# Fitting an antibody Fv to a bacterial PEGA domain-containing protein

The starting design is an antibody Fv that sits across several strands and an acidic loop of a bacterial PEGA domain-containing protein.

Target sequence: MRIEITPKEPMHLRVRYNGKIIWDETLEPGKHDIEVEHPKTCGTAELSLVEDDDSEFPIASAEYGDCKCDGGHTA

Starting design: VH: DVQLKQSGSSLVQPSQSLSVTCTVSGFSLTSYLVHWVRQSPGKGLEWLGVIKRDGGAKYNAAFISRLSITKDNSKSQVFFKMNSLQARDTAIYYCARINRLEESSGALNYWGQGTSVTVSS VL: DIQVTQTPSSLSASLGGKVTITCKTSQDIFYGLAWYQHKPGKGPRLLIHYLSNLAPGIPSRFSGSGSGRDYSFSISNLEPEDIATYYCLQYVRGYTFGGGTKLEIK

In silico complex, binder last:
């Protein structure tokens, strides 16, 4: 999953692949261009903002592999 | 071992205050937040608020005027205080923490044993 | 911010049967849904998180699904130990529980 983002303040981001954390970073302000490596299995990557109250607000998602299941979400 | 241990049950008269201490072990209050949830006969489970890493708190809007959550990191203690209790505040009060990151969502997985609070005249 | 409406508030079912409980949300919560079991004298028990992921030690007769604003939780092959109150929780924007469903087994 490729992430291009320019935070104005420190931002805690998390990528889950089929619900499992595969990447979790706090990005400093400025431009970032990040490639997040994911499993080769069929699945969905979800990028979320981790809030300061433990909630996770989804920003974007992408489907990978030949999945025959319904239910992707858009950013 | 992750554990959250709460102070014991309380009988409170109307308009009085409730204080509950949650003592944690197996993790640091600088690393994890502690949430507060109650279970009441009328409304079931309700999220009340959370104490953040920096010592600030976030509250459910319905409780913000009478709720104070603080902590002491060095003592591994979280302090829950609610003012102006009424009969509808009769409930079991819980402190809780999220799952470990490896297993995890932001869902609450570790719970204190609960503190039963009865408000009567 | 996010309102959660859980239905039904109570239901009764037979041993070995199947029940389905729903939560409707005021906005899309994607995968940020959990389901809890609560029994008198015990703390809440996490059953399902991330929409459909079973918590450790939870049998596969428990399931969760849904999308958009409509979410479902099912228990198949009902056992006497399943007598409890069940709650959904959204954790996408703050933390909001559903109103609960009391399950009785006859």
């Amino acid at each position: 999953m490729r992430i291009e983002i320019t935070p104005k303040e420190p931002m805690h981001l998390r990528v889950r692949y089929n619900g499992k954390i595969i990447w979790d970073e706090t990005l400093e302000p400025g431009k970032h261009d990040i490639e997040v490596e994911h499993p080769k299995t069929c699945g969905t990557a979800e990028l979320s903002l981790v809030e300061d109250d433990d909630s996770e607000f989804p920003i974007a998602s992408a489907e990978y592999g030949d999945c025959k299941c319904d239910g992707g979400h858009t950013a | 071992d992750v554990q959250l241990k709460q102070s014991g049950s309380s009988l409170v008269q109307p308009s009085q205050s409730l204080s509950v201490t949650c003592t944690v072990s197996g993790f640091s209050l600088t690393s994890y937040l502690v949430h507060w949830v109650r279970q009441s006969p009328g409304k079931g489970l309700e999220w009340l608020g959370v104490i953040k890493r920096d010592g600030g708190a976030k509250y459910n809007a319905a409780f913000i005027s009478r709720l104070s959550i603080t902590k002491d990191n060095s003592k591994s203690q979280v302090f829950f205080k609610m003012n102006s209790l009424q009969a509808r505040d009769t409930a079991i009060y819980y402190c809780a923490r999220i799952n470990r990151l490896e297993e995890s969502s932001g869902a609450l997985n570790y719970w204190g044993q609960g503190t039963s609070v009865t408000v009567s005249s | 911010d996010i309102q959660v409406t859980q239905t039904p508030s109570s239901l009764s079912a037979s041993l070995g049967g199947k029940v389905t409980i729903t939560c409707k949300t005021s906005q899309d919560i994607f995968y940020g849904l959990a389901w809890y079991q609560h029994k008198p004298g015990k703390g809440p028990r996490l059953l399902i998180h991330y929409l459909s992921n079973l918590a450790p030690g939870i049998p596969s007769r428990f399931s969760g699904s849904g999308s958009g604003r409509d979410y479902s939780f099912s228990i198949s092959n009902l056992e006497p130990e399943d007598i409890a109150t069940y709650y959904c929780l959204q954790y996408v924007r703050g933390y909001t529980f559903g109103g609960g469903t009391k399950l009785e087994i006859k």

All structures and binding effects described here come from computer prediction, and none has been measured in a laboratory. Numbering runs sequentially along each chain, without an antibody numbering scheme.

The heavy chain surrounds the target's D52–D53–D54 loop, where heavy-chain K52 and K58 form salt bridges. The light chain lies over target R16, E46 and S55 through P58. Each round mutates the reference, meaning the best design so far.

## Round 1

What happens with heavy-chain I98→Y and light-chain D28→H, Y50→W and R93→K? Beforehand, I98 rests against target D54, while Y50 contacts target R16, N18 and G19 and hydrogen-bonds to E46. D28 has no steady partner, and R93 grazes target S55.

Result: Predicted affinity is essentially unchanged, so the reference stays. Heavy-chain Y98 gains a hydrogen bond to target E56, while light-chain W50 touches target E46 without bonding to it. The pose shifts, and target D54 trades heavy-chain H35 for a salt bridge with heavy-chain R53. Gains and losses may cancel.

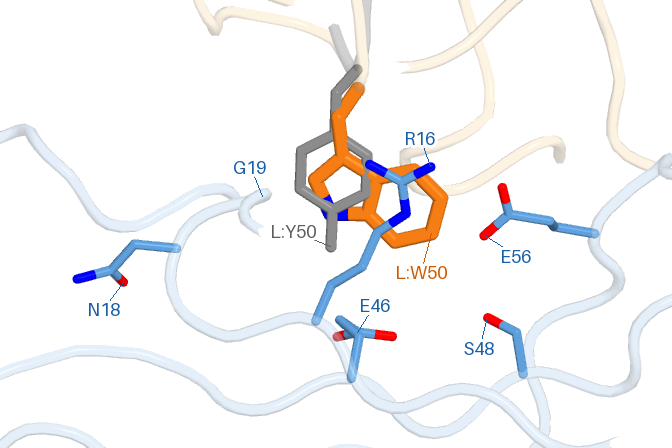
Light-chain Y50→W, with the old side chain gray, the new one orange, and target residues including R16, E46 and E56 blue. Each close-up shows one of several predicted models, with close polar atoms joined by dashes; the description keeps to bonds found in a majority of the models.

## Round 2

How do heavy-chain L33→N and S104→E fare alongside light-chain Y31→R and Y95→R? L33 lies against target D53 and D54, and S104 makes a backbone hydrogen bond to target R16. Y31 touches target E46, while Y95 contacts target D54 and S55, bonding to the former's backbone.

Result: The modelled interface improves, and all four mutations enter the reference. Heavy-chain N33 hydrogen-bonds to target D54 and the D52 backbone, and light-chain R95 preserves the backbone bond. The other two new residues make only glancing contact. An amide and a positive charge plausibly suit the acidic loop, though this round cannot apportion credit.

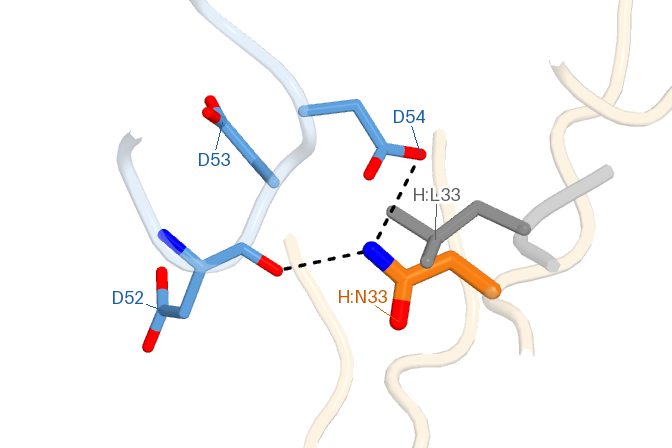
Heavy-chain L33→N beside target D52, D53 and D54.

## Round 3

What does the single reversal heavy-chain N33→L do? The asparagine hydrogen-bonds to target D54 and the D52 backbone.

Result: This is expected to reduce affinity, so N33 stays. Leucine touches target D53 and D54 but makes neither bond, and heavy-chain H35 also loses its hold on target D54. The loop appears to prefer a hydrogen-bond donor here to a similarly sized hydrocarbon.

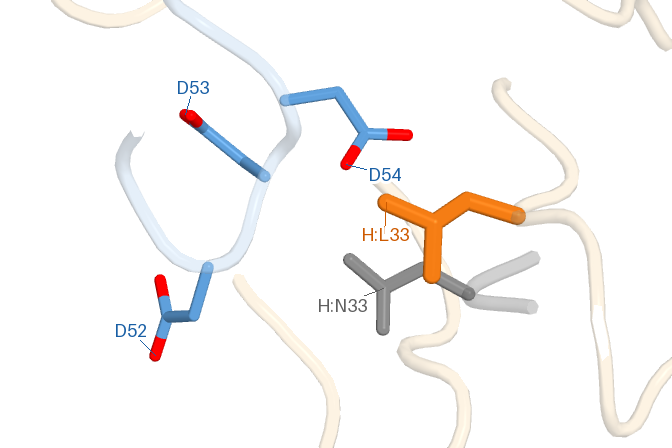
Heavy-chain N33→L with target D52, D53 and D54.

## Round 4

What follows from heavy-chain K52→R? The lysine lies against target D52 and forms a salt bridge with it.

Result: The mutation is expected to enhance affinity and joins the reference. Arginine keeps both interactions, while light-chain R95 gains contact with target D54 and a bond to the target D53 backbone. A close approach between heavy-chain D54 and target D52, both negative, disappears. Arginine's broader charged group may seat the loop more comfortably.

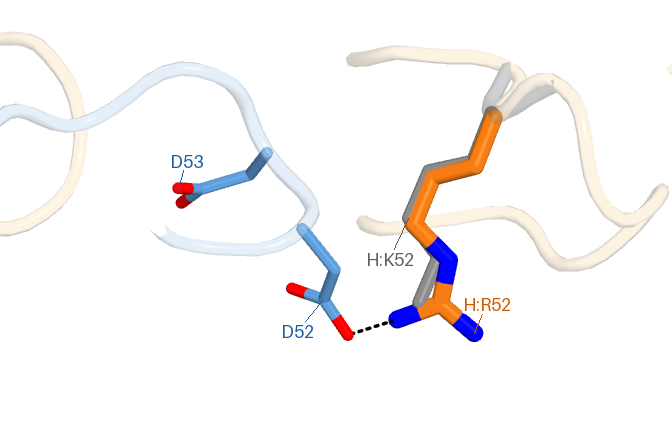
Heavy-chain K52→R near target D52 and D53.

## Round 5

How does the design respond to light-chain Y91→H? The tyrosine leans on target E56, and their backbones share a hydrogen bond.

Result: The modelled interface deteriorates sharply, and Y91 is retained. Histidine keeps the backbone bond but loses the packing. Elsewhere, heavy-chain E104 loses a salt bridge that it makes to target R14 in the reference, suggesting that the disturbance spreads across the site.

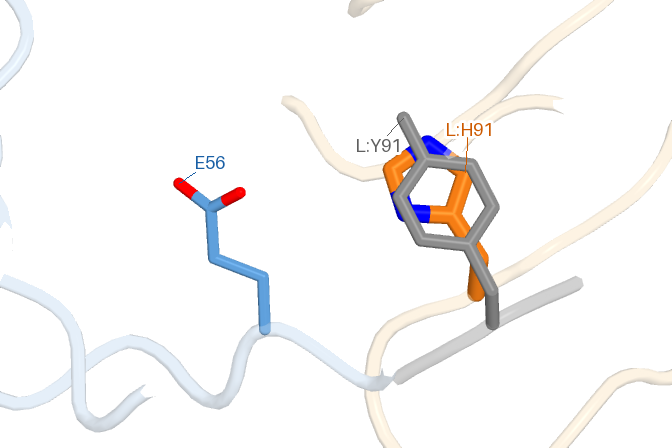
Light-chain Y91→H beside target E56.

## Round 6

What about light-chain Y91→N, which replaces the ring lying against target E56 with a small amide?

Result: Affinity is predicted to fall, leaving the reference unchanged. Asparagine keeps the backbone bond, touches target S55 and bonds to the target D54 backbone. These additions apparently cannot offset the lost packing on target E56 and the loss of heavy-chain E104's links to target R14 and R16.

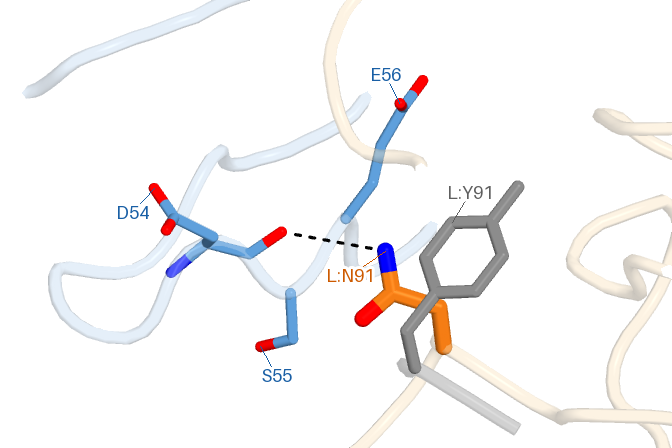
Light-chain Y91→N with target D54, S55 and E56.

## Round 7

What comes of combining heavy-chain I98→H and S105→K with light-chain Y50→R and V92→Y? I98 contacts target D54, and S105 skims target R14, R16 and E56. Y50 covers target R16, G19 and E46, while V92 rests on target F57 and P58.

Result: The combination is expected to reduce affinity greatly and is dropped. The Fv adopts a different pose in which none of the new residues holds a steady contact. Positive charges near target R14 and R16 may be repelled, but no mutation is tested separately.

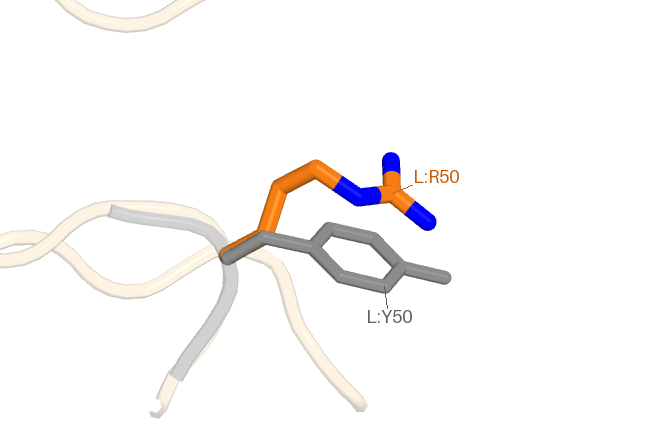
Light-chain Y50→R, with the old binder overlaid on the new pose and no target residue near enough to draw.

## Round 8

What is the effect of light-chain Y91→F, which removes only the hydroxyl from the ring contacting target E56?

Result: The modelled interface deteriorates, so tyrosine remains. Phenylalanine preserves both the packing and the backbone bond, and the contacts do not explain the decline. The hydroxyl seems to matter, although it makes no evident bond to the target.

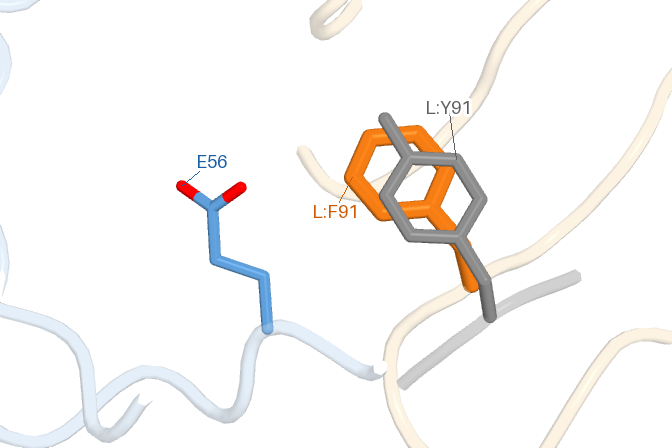
Light-chain Y91→F next to target E56.

## Round 9

What if heavy-chain N33→L and E104→S and light-chain R31→Y and R95→Y restore the starting residues, with heavy-chain R52 left in place? N33 and R95 hydrogen-bond to the acidic loop, E104 engages target R14 and R16, and R31 brushes target E46.

Result: A large drop in affinity is predicted, and the reference stands. No reliable placement of the Fv emerges, so new contacts cannot be described. The outcome supports the value of the four replaced residues as a group.

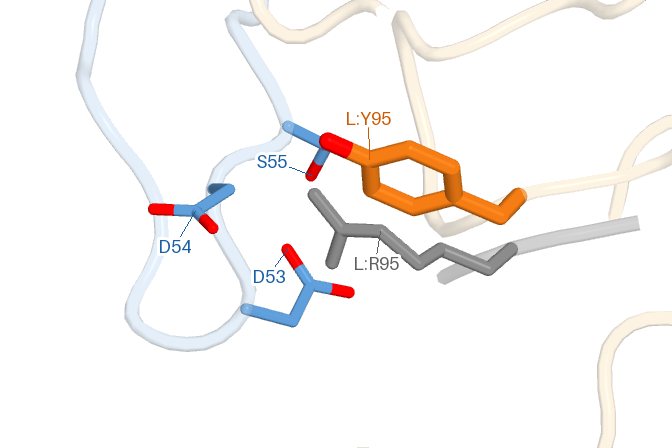
Light-chain R95→Y with target D53, S55 and D54.

## Round 10

How does heavy-chain L101→G play out? This leucine in the CDR-H3 loop presses against target D24.

Result: The modelled interface improves, and G101 is carried forward. Glycine makes only faint contact with target I21. Removing a greasy side chain from beside a carboxylate may help, as may glycine's backbone freedom. A contact is not necessarily an asset.

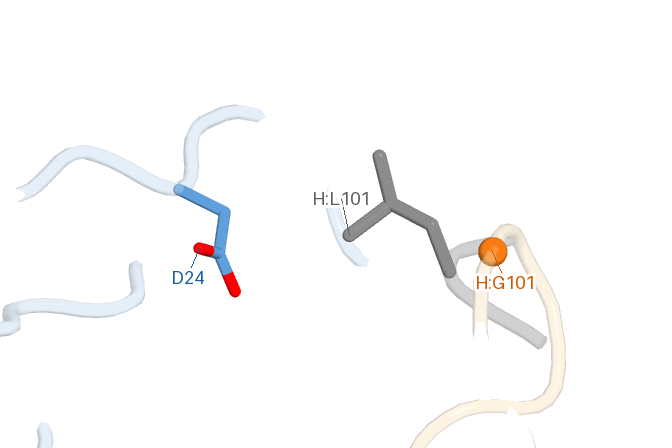
Heavy-chain L101→G near target D24.

## Round 11

What does heavy-chain E104→S do alone? The glutamate forms a salt bridge with target R14 and a backbone bond to target R16, and it sits near the negative target D24.

Result: Serine is expected to reduce affinity, so E104 stays. The backbone bond survives, but an ordinary hydrogen bond replaces the salt bridge and packing with target R14. That charge pair probably outweighs any repulsion from target D24.

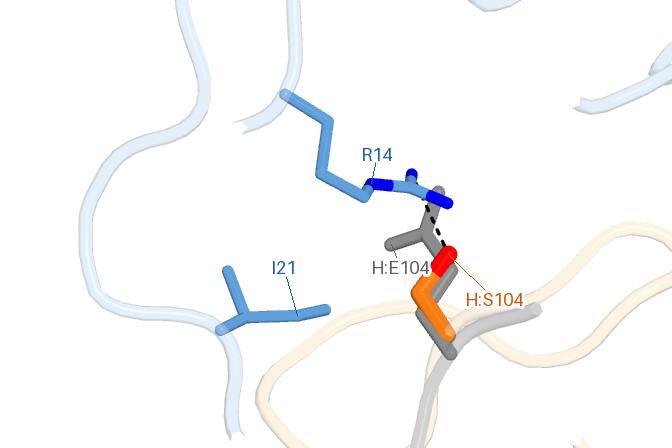
Heavy-chain E104→S with target R14 and I21.

## Round 12

What happens with light-chain R31→S? In the current reference, this arginine forms a salt bridge with target E46.

Result: The modelled interface deteriorates, and R31 is kept. Serine scarcely reaches target E46, which suggests that the position benefits from a long, positive side chain.

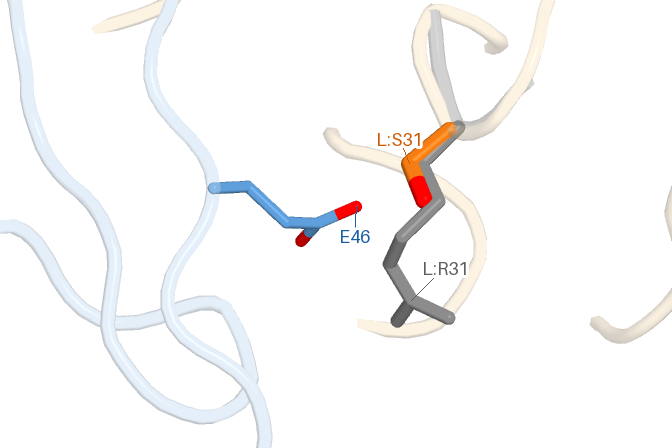
Light-chain R31→S beside target E46.

## Round 13

How does heavy-chain V50→N fare? The valine has only marginal contact with target D53.

Result: Lower affinity is predicted, so valine remains. Asparagine touches target D53 just as lightly, leaving the contacts without an explanation. Valine may instead support packing within the antibody.

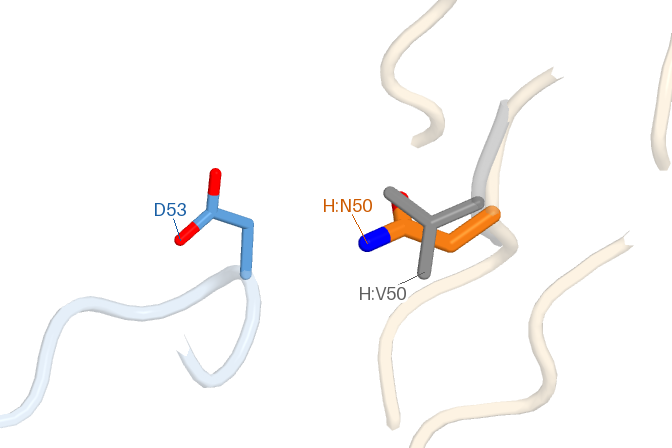
Heavy-chain V50→N near target D53.

## Round 14

What do light-chain R31→S, Y50→S, N53→S and G94→R do together? R31 pairs with target E46, and Y50 bonds to that same glutamate while covering target R16 and G19. N53 bonds to the target G19 backbone, and G94 makes a backbone bond to target S55.

Result: The modelled interface deteriorates greatly, and none is adopted. Light-chain S31 and S50 hydrogen-bond to target E46 and R16 respectively, and light-chain R94 keeps its backbone bond. The salt bridge, the aromatic packing and the bond to target G19 are gone, and short serines probably cannot make up that combined loss.

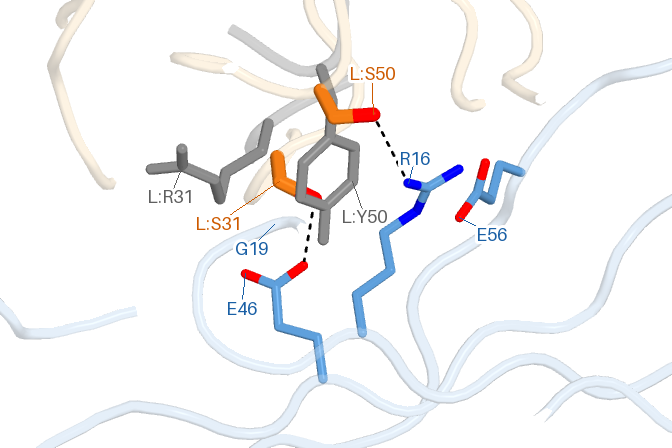
Light-chain Y50→S and R31→S with target R16, G19, E46 and E56.

## Round 15

What follows from heavy-chain I98→A and E104→G plus light-chain F30→S and V92→H? I98 touches target D54, and E104 engages target R14 and R16. F30 and V92 both meet target P58, with V92 also against target F57.

Result: These mutations are expected to reduce affinity severely, so the reference holds. The pose is too uncertain for contacts to be read. Removing hydrophobic packing and a charge pair at once is a plausible cause.

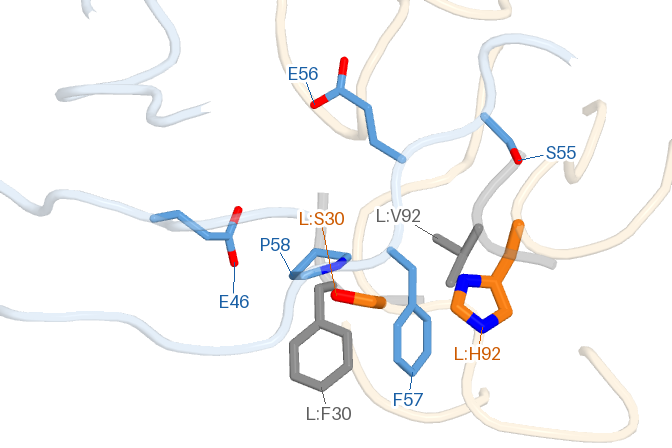
Light-chain V92→H and F30→S with target residues including E46, F57 and P58.

## Round 16

How about heavy-chain N33→R and R52→S with light-chain R31→K and Y91→S? N33 bonds to target D52 and D54, R52 and R31 form salt bridges with target D52 and E46 respectively, and Y91 lies against target E56.

Result: The modelled interface deteriorates steeply, and the set is discarded. Heavy-chain R33 gains a salt bridge to target D54, and light-chain K31 keeps the one to target E46. However, the serines give up the bridge to target D52 and the packing on E56, and light-chain G94 loses its bond to target S55. These losses seem to dominate.

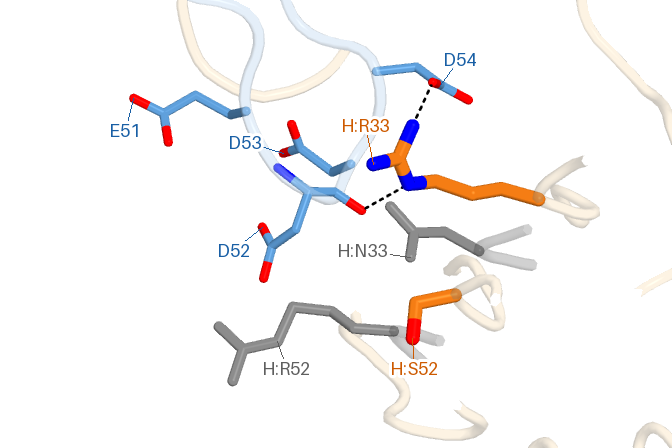
Heavy-chain N33→R and R52→S beside target E51, D52, D53 and D54.

## Round 17

What does light-chain Y91→N do now that heavy-chain G101 is present? The tyrosine still rests on target E56 and shares a backbone bond with it.

Result: It is again expected to reduce affinity, and Y91 stays. Asparagine keeps only the backbone bond. This time heavy-chain E104 loses no contacts, so that side effect cannot fully explain the preference for tyrosine.

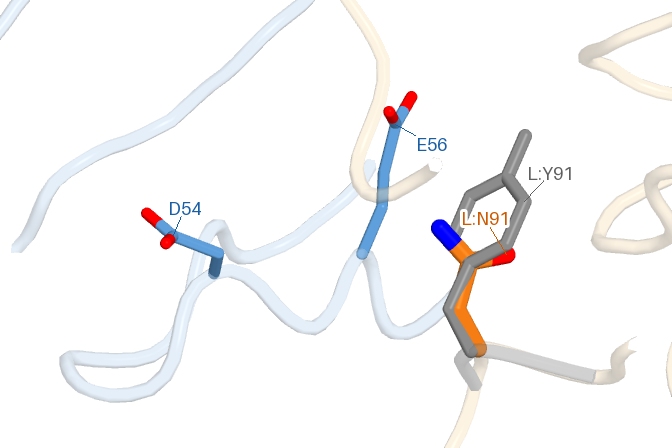
Light-chain Y91→N with target D54 and E56.

## Which design comes out best?

The reference from round 10 is the best overall, with a confidently predicted interface that is greatly improved over the start. It carries heavy-chain L33→N, K52→R, L101→G and S104→E, and light-chain Y31→R and Y95→R.

Final design: VH: DVQLKQSGSSLVQPSQSLSVTCTVSGFSLTSYNVHWVRQSPGKGLEWLGVIRRDGGAKYNAAFISRLSITKDNSKSQVFFKMNSLQARDTAIYYCARINRGEEESGALNYWGQGTSVTVSS VL: DIQVTQTPSSLSASLGGKVTITCKTSQDIFRGLAWYQHKPGKGPRLLIHYLSNLAPGIPSRFSGSGSGRDYSFSISNLEPEDIATYYCLQYVRGRTFGGGTKLEIK

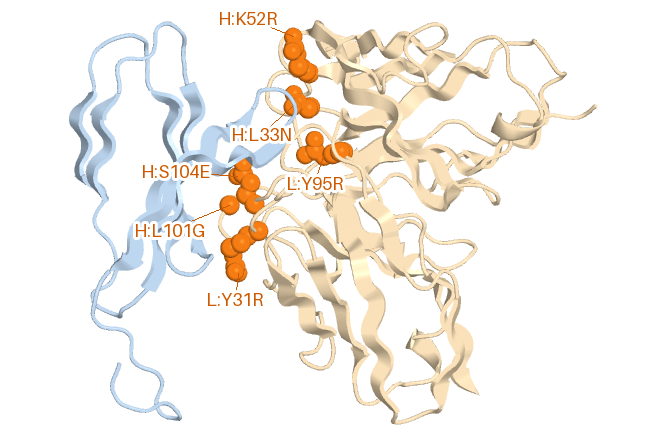
The final complex, with the target pale blue, the binder pale orange, and side chains that differ from the start as orange spheres.

## What does this target want from a binder?

Around the target's acidic D52–D54 loop, the predictions favor hydrogen-bond donors and positive charges. Single mutations support heavy-chain N33 and R52, while heavy-chain H35, K58 and I98 and light-chain R95 complete the contacts there. On the strands, they favor matching each local charge: heavy-chain E104 opposite target R14, and light-chain R31 opposite target E46.

They also favor tyrosine at light-chain 91, against target E56, where even phenylalanine falls short. Light-chain Y50 covers target R16, G19 and E46, and light-chain F30 and V92 provide hydrophobic packing around target P58. Evidence for those three is weaker because they change only in combinations.

The predictions argue against leucine beside target aspartates at heavy-chain 33 and 101, where asparagine and glycine respectively do better, and against asparagine in place of heavy-chain V50. They also disfavor shrinking several packing or charge-paired residues at once.